Mutating a minibinder against an Lrp/AsnC family regulator

The surface covered by the binder consisted of an exposed β-strand and a neighboring helix, on an Lrp/AsnC family transcriptional regulator from an uncultured Tateyamaria species. The 71-residue minibinder laid its first strand alongside the target's strand and rested its own helix against the target's helix. All structures and binding outcomes here were predicted, and none was measured.

Target sequence: MLDDVDRRILRHWQSDPSLAPTELAERARVSAGQLARRQAKMRAAGLVHGVQAMIDWAALGYAVEVSLRVTLDKTQGSAFDEFIDAARDVPEVIEIQTFLGRVDVRLSVIARDMAHYQHLYRSRILTLPHISDIEALMHVARIKSDEALPL

Starting binder: SRLIRFRQRIELYVYIRNKDNKLERYTFSYDFEFYYDSDDDDGADEEFDKELNKAFDAAEKAADAFLEKLN

Structure prediction before any mutation:
Amino acid sequence: MLDDVDRRILRHWQSDPSLAPTELAERARVSAGQLARRQAKMRAAGLVHGVQAMIDWAALGYAVEVSLRVTLDKTQGSAFDEFIDAARDVPEVIEIQTFLGRVDVRLSVIARDMAHYQHLYRSRILTLPHISDIEALMHVARIKSDEALPL
Amino acid sequence: SRLIRFRQRIELYVYIRNKDNKLERYTFSYDFEFYYDSDDDDGADEEFDKELNKAFDAAEKAADAFLEKLN
């Protein structure tokens, strides 16, 4: 069961999943050790689906990052769960954010290049269930600017 | 079947190392939107590819023109 400290951690973590562990611990008013132990328990209990590593995706050859804000058609009570389950099956979806009491889901998606994103979009994103609206923000690193990346 | 609105913004980042050996980031943004039918597999794919390529080409051209002026 979640206690008050767990809820405080989740509140800050949900609102800004990119917070460094020390920043999250500070905002939640817990020690770094408490944070790590409580996060581990939440993951083990299935309350948090996955751990998002702090990875420089561009250094691993993923030049395209897309933030998708998805509005769902929630006329079916199962729409949210079905969408989330389908999105978790897409490997390039590296983060899923939800807001309490909101219909909106944000997905963080990576792709190697534009062609990969076009294929991914056609085969995996447009086919996600219960979508009523999509807003996408794509960040593309200029290949010439980062061409010094090692092969 | 229903029409779904898709809106896309592309932000192309150009990183340039200045004379002080610090990275400066420049941003070139373009937008598009279209509607697709959830039951129409081919139509949505074609429209997405067309609009994405157009927007990305515009961003690349703006970035290239900017870089040429720096030389």

Backbone hydrogen bonds joined the binder to the target's Ile134, Ala136, Met138, Val140 and Arg142, while the binder's helix met Met114, Tyr117, Gln118, Tyr121 and Arg122. Each mutant was built on the current lead, initially the starting binder, and compared with it.

Mutant 1 was L52K+E60Q. In the binder's helix, Leu52 lay against the target's Met114, Tyr117, Gln118 and Met138, while Glu60 grazed Arg142. This variant's engagement with the target likely faded, and it was set aside. No reliable bound arrangement emerged. Placing a charged lysine in a largely nonpolar patch was a plausible cause, although removing the acid near Arg142 may have contributed.

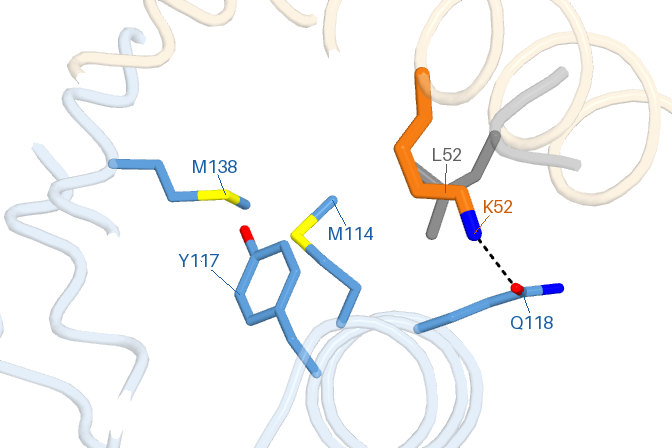
L52K is shown with Met114, Tyr117, Gln118 and Met138, with the old side chain gray, the new one orange and target residues blue. The close-ups each come from a single predicted structure, whose polar contacts are dashed; some don't hold up in repeat predictions, and the text doesn't count them.

Mutant 2 was I4V+D45A. Ile4, on the binder's strand, touched the target's Ile131 and Ser132, and Asp45, on its helix, leaned against Arg122. The pair made predicted binding much stronger, and this became the current lead. Both smaller residues kept the same partners, and the binder's Ala44 now reached the target's Leu126. Alanine favors helices and is easier to bury than aspartate, which may have helped the helix settle, but neither mutation was tested alone.

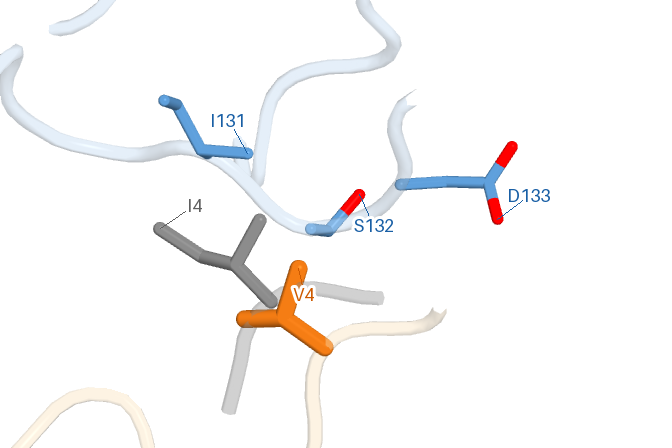
I4V is shown with the target's Ile131, Ser132 and Asp133.

Mutant 3 was F6W+R9K. On the binder's strand, Phe6 contacted the target's Tyr121 and Ile134, and Arg9 lay over Leu137. The modelled result was a downgrade to binding, so the lead stayed. Lys9 preserved the arginine's contacts, while Trp6 reached Leu68, Ile125, Ile134 and Ala136 but left Tyr121. The larger ring may have crowded its neighbors, since the binder's Phe48 also lost touch with the target's Gln118.

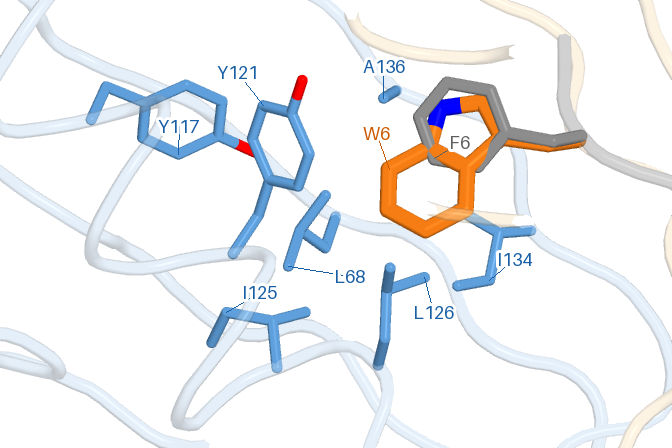
F6W is shown with target residues including Leu68, Tyr121, Ile125, Ile134 and Ala136.

Mutant 4 was L52F+F56Y. The binder's Leu52 sat against the target's Met114, Gln118 and Met138, and Phe56 covered Met114 and Val140. The variant's predicted engagement faded sharply, and it was dropped. Phe52 added contact with Tyr117, whereas Tyr56 lost Val140. Extra bulk and a polar hydroxyl may both have fitted poorly in this nonpolar patch.

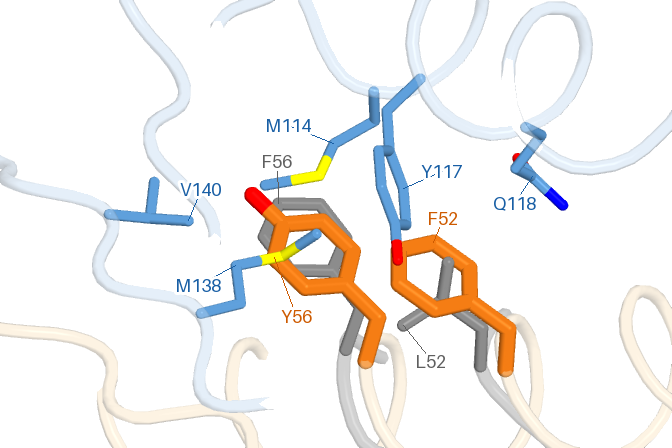
L52F+F56Y is shown with the target's Met114, Tyr117, Gln118, Met138 and Val140.

Mutant 5 was R9Y+E11Y. Both binder residues touched the target's Leu137, and Glu11 also hydrogen-bonded to His139. The mutations made predicted binding no different to speak of, and were not kept. Tyr9 lay over Glu135 and Leu137, and Tyr11 over Leu137 and His139, without the side-chain hydrogen bond. The backbone pairing survived, suggesting that it mattered more here than side-chain identity.

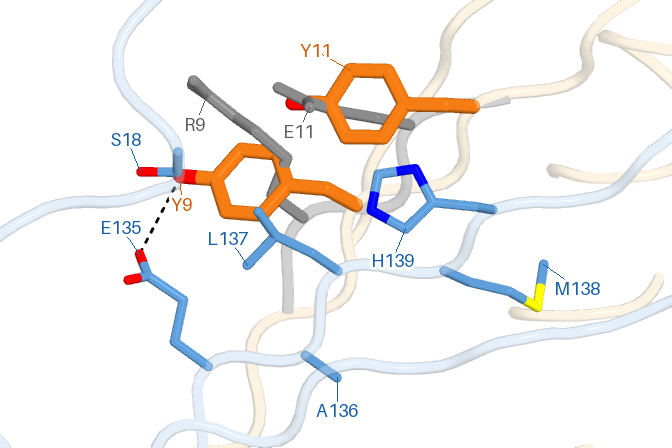
R9Y+E11Y is shown with target residues including Glu135, Leu137 and His139.

Mutant 6 was R5K+F6P. The binder's Arg5 formed a salt bridge with the target's Asp133 and a backbone bond with Ile134, while Phe6 touched Tyr121 and Ile134. Think of this pair as a major downgrade to predicted binding, leaving the lead unchanged. Lys5 held no stable contact, and Pro6 only brushed Asp133 and Ile134. Proline lacks a backbone NH and bends poorly into a β-strand, so it probably frayed this end of the pairing.

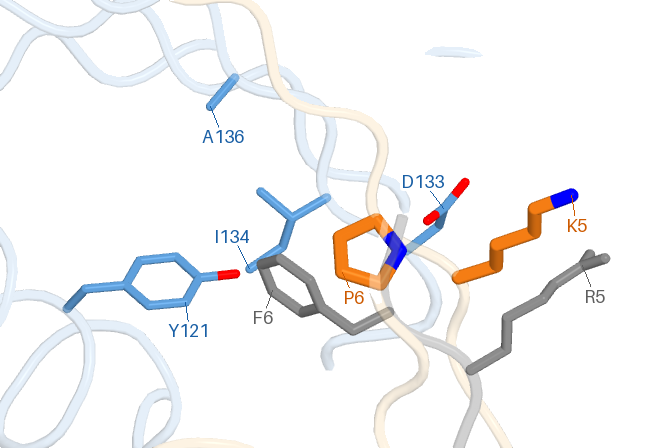
R5K+F6P is shown with the target's Tyr121, Asp133, Ile134 and Ala136.

Mutant 7 was Y13I+D41L. Tyr13, on the binder's strand, rested on the target's His139 and hydrogen-bonded to it, while Asp41, on the helix, touched Leu126. This variant's engagement likely remained steady, and the lead was retained. Ile13 touched Met54 and His139 and kept the backbone bonds to Val140 and Arg142, while Leu41 met Thr127 instead of Leu126. The tyrosine's hydrogen bond appeared dispensable.

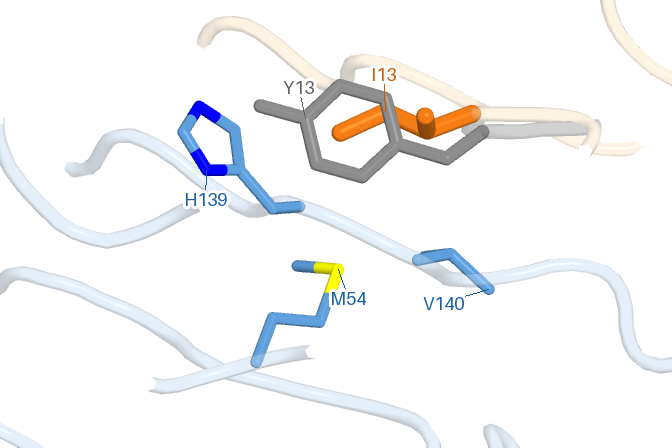
Y13I is shown with the target's Met54, His139 and Val140, with the old binder overlaid on the new pose.

Mutant 8 was A44L+F48M. In the binder's helix, Ala44 touched the target's Leu126, and Phe48 lay against Tyr117, Gln118 and Tyr121. The pair made computed binding much weaker and was discarded. Leu44 found no lasting partner, and Met48 touched Tyr121 and Leu126 but lost Tyr117 and Gln118. A flexible methionine may have been a poor substitute for a broad ring, or leucine too large for the alanine's place.

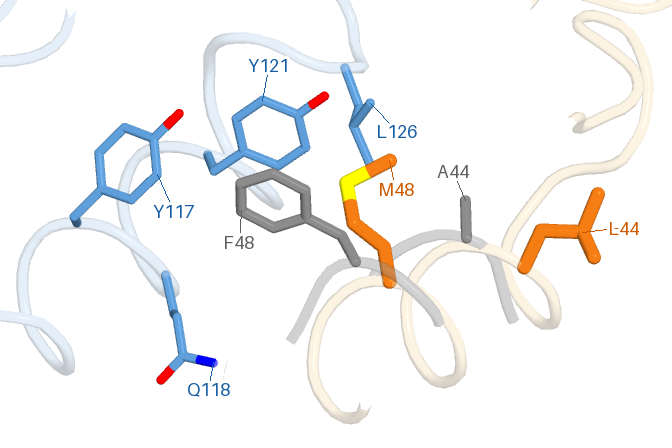
A44L+F48M is shown with the target's Tyr117, Gln118, Tyr121 and Leu126.

Mutant 9 was F6T+A63K. The binder's Phe6 contacted the target's Tyr121 and Ile134, and Ala63 was just within reach of Arg142. In the predictions this was a steep downgrade to binding, and it was not adopted. Thr6 scarcely reached either partner, and Lys63 made no persistent contact. A small polar residue may have left the nonpolar surface uncovered with nothing to compensate, and lysine near Arg142 may have added repulsion.

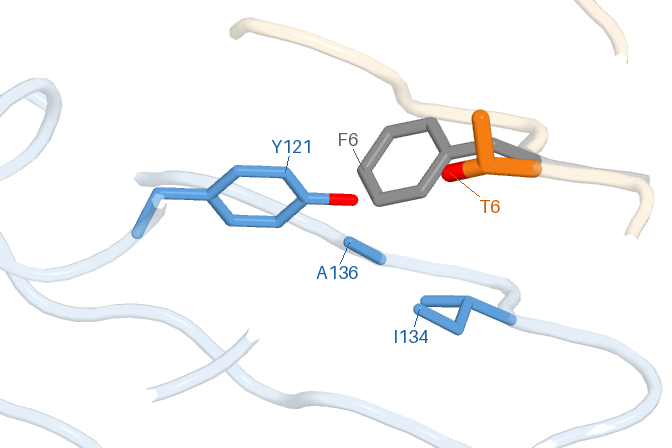
F6T is shown with the target's Tyr121, Ile134 and Ala136.

Mutant 10 was R9N+Y13N. The binder's Arg9 covered the target's Leu137, and Tyr13 covered His139. The variant's engagement likely held about level, so the lead stood. Both asparagines gave up those side-chain contacts but kept the backbone bonds, from position 9 to Ala136 and Met138 and from position 13 to Val140 and Arg142. Again, the backbone seemed to do the work on this face of the strand.

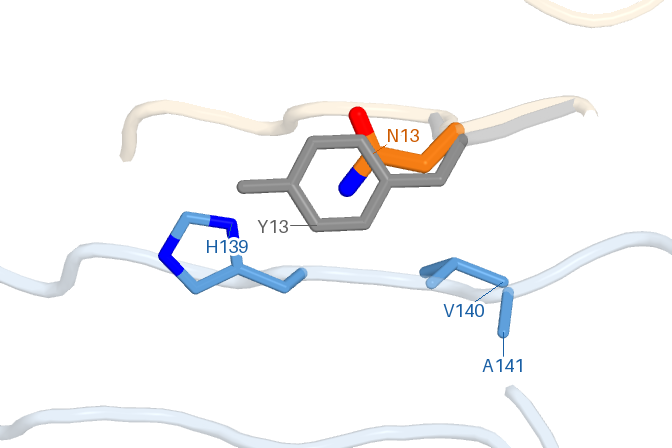
Y13N is shown with the target's His139, Val140 and Ala141.

Mutant 11 was L3V+L52F. The binder's Leu3 skimmed the target's Ser132, and Leu52 nestled against Met114, Gln118 and Met138. These mutations made predicted binding far weaker and were left behind. Val3 remained marginal, and Phe52 again added Tyr117. Two different mutants containing L52F had now fared badly, which suggested that the ring was too bulky despite touching more of the target.

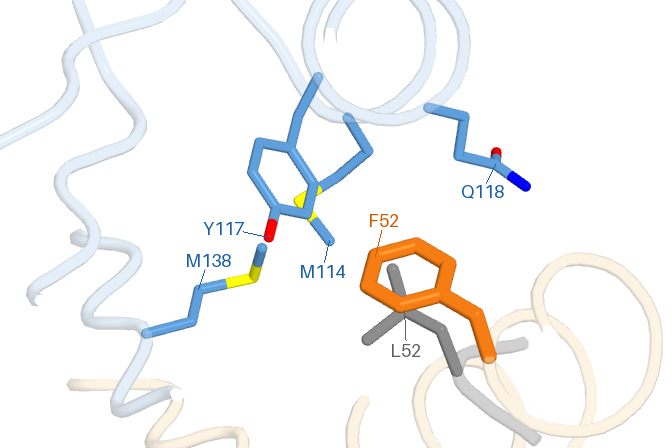
L52F is shown with the target's Met114, Tyr117, Gln118 and Met138.

Mutant 12 was I10F+L67K. Ile10, on the binder's strand, contacted the target's Met138 and Val140, while Leu67, late in the helix, brushed Arg142. The computed outcome was a large downgrade to binding, and the lead was unchanged. The complex could not be modelled with confidence, so there were no contacts to explain the result. Crowding at Met138 and charge repulsion near Arg142 were both possible.

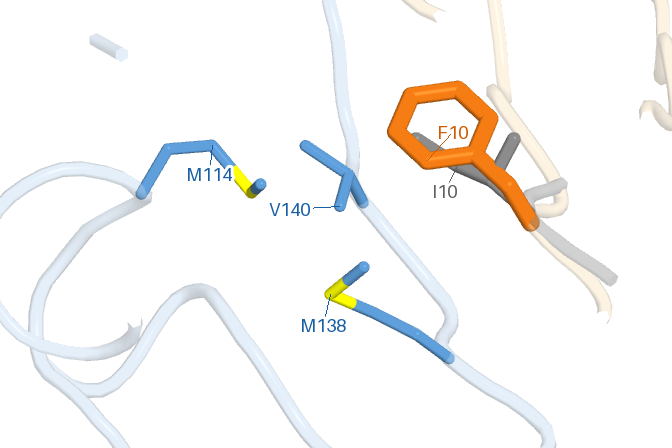
I10F is shown with the target's Met114, Met138 and Val140.

Mutant 13 was R5Q+L67M. The binder's Arg5 lay against the target's Asp133 and paired with its charge, while Leu67 only skirted Arg142. This variant's engagement likely faded, and it was not carried forward. Gln5 kept the backbone bond to Ile134 but lost Asp133, and Met67 touched Lys144. The missing salt bridge was the likelier cause, though it was not isolated.

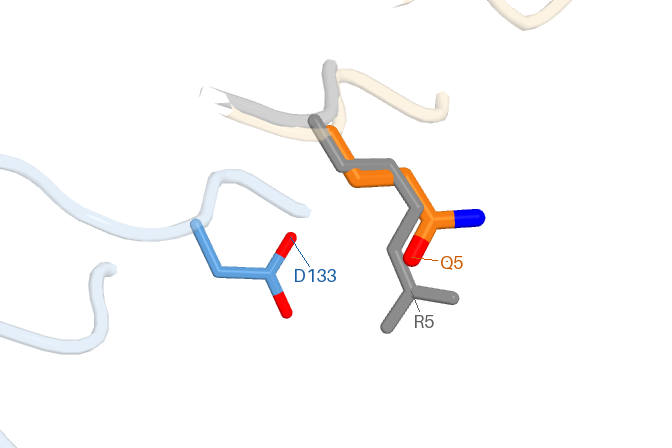
R5Q is shown with the target's Asp133.

Mutant 14 was F6V+Q8Y. On the binder's strand, Phe6 touched the target's Tyr121 and Ile134, and Gln8 touched Ala136 and Met138. The pair made predicted binding stronger, and this became the current lead. Val6 kept Ile134, while Tyr8 contacted Tyr117, Tyr121, Ala136 and Met138 and hydrogen-bonded to Tyr117. The binder's Glu60 also gained a salt bridge with the target's Arg142. Positions 6 and 8 pointed the same way, so valine may have made room for a better-placed ring that took over Tyr121.

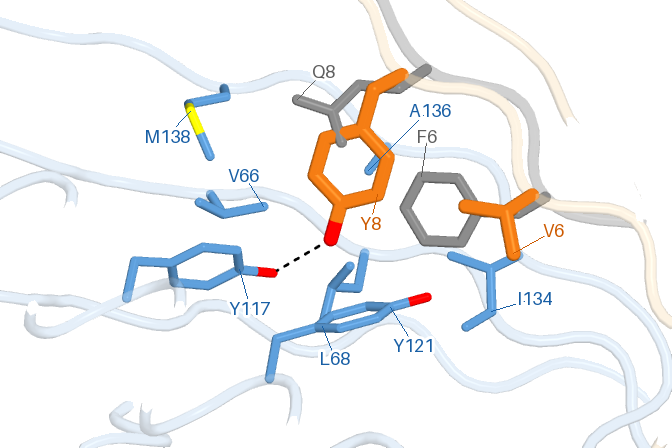
F6V+Q8Y is shown with target residues including Tyr117, Tyr121, Ile134, Ala136 and Met138.

Mutant 15 was R2H+I10V. Near the binder's N-terminus, Arg2 formed a salt bridge with the target's Asp73 and hydrogen-bonded to the backbone of Ile131, while Ile10 touched Met138. Think of this as a neutral change for predicted binding, and it did not replace the lead. His2 made only glancing contacts, and Val10 still met Met138. The terminal salt bridge apparently added little, perhaps because it was exposed to water.

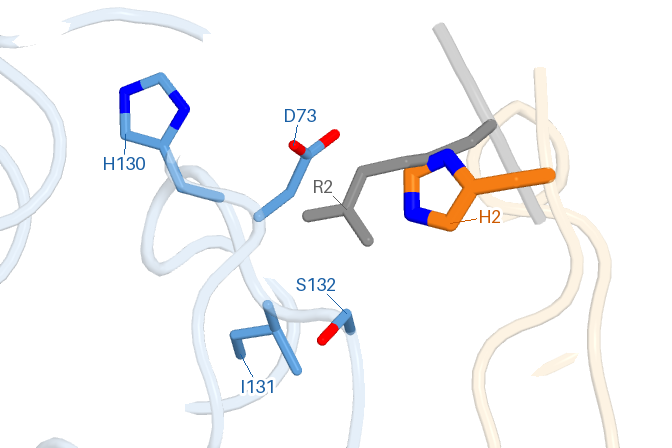
R2H is shown with the target's Asp73, His130, Ile131 and Ser132.

Mutant 16 was I16T+Y36A. Ile16, ending the binder's first strand, touched the target's Leu149, and Tyr36, on the second strand, touched Leu126. The variant's engagement likely remained steady, and the lead was kept. Thr16 merely grazed Lys144, and Ala36 had no consistent partner. Both original contacts were probably too peripheral to matter much.

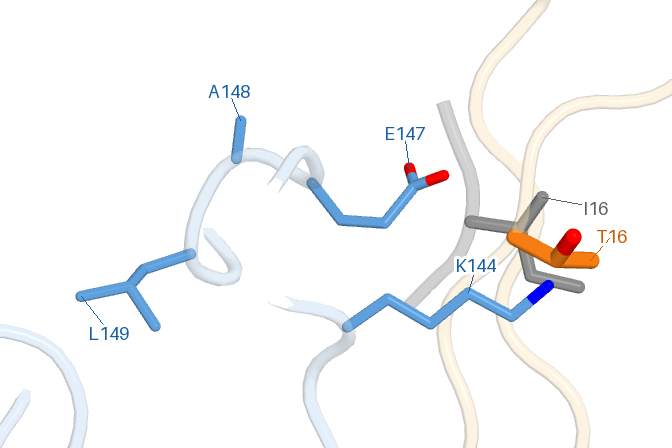
I16T is shown with the target's Lys144, Glu147, Ala148 and Leu149.

Mutant 17 was R7W+D49E. The binder's Arg7 made backbone bonds to the target's Ile134 and Ala136, and Asp49 formed a hydrogen bond with Gln118 and a salt bridge with Arg122. The pair made modelled binding much weaker and was rejected. The binder took a different pose, with Trp7 on Leu137 and backbone-bonded to Met138, and Glu49 without a stable contact. The strand pairing had apparently slipped, but either mutation could have been responsible.

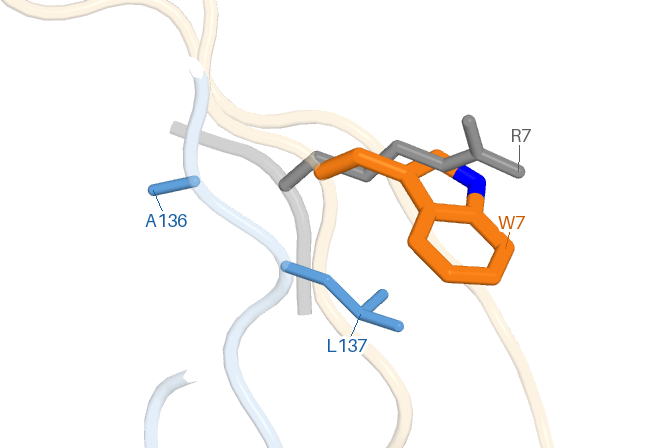
R7W is shown with the target's Ala136 and Leu137, with the old binder overlaid on the new pose.

The best design overall was mutant 14, carrying I4V+F6V+Q8Y+D45A. Its interface was modelled confidently, and its predicted binding was far stronger than that of the starting binder.

Final binder: SRLVRVRYRIELYVYIRNKDNKLERYTFSYDFEFYYDSDDDDGAAEEFDKELNKAFDAAEKAADAFLEKLN

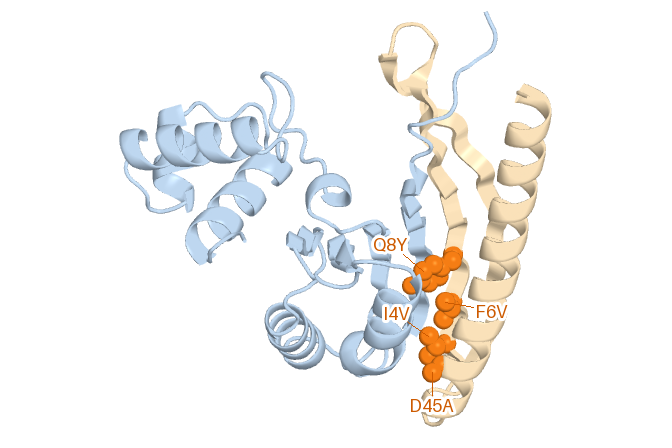
The final complex is shown with the target pale blue, the binder pale orange and side chains that differ from the start as orange spheres.

For this target, the predictions favored an unbroken binder strand paired in register from the target's Ile134 to Arg142, with well-fitted side chains facing the target's helix. On that strand they favored valine at 4 and 6, tyrosine at 8 against Tyr117 and Tyr121, isoleucine or valine at 10, and arginine at 5 opposite Asp133. On the binder's helix they favored alanine at 44 and 45, phenylalanine at 48 and 56, and leucine at 52 over Met114 and Met138, with Asp49 retained beside Gln118 and Arg122. Binder positions 2, 9, 11, 13, 16, 36 and 41 tolerated change.

The predictions argued against proline in the paired strand, bulkier rings at binder positions 6, 7, 10 and 52, and lysine in the nonpolar patch or near the target's Arg142. Because the mutations came in pairs, these preferences remained inferences, but they suggested that a close fit counted for more than simply touching more of the target.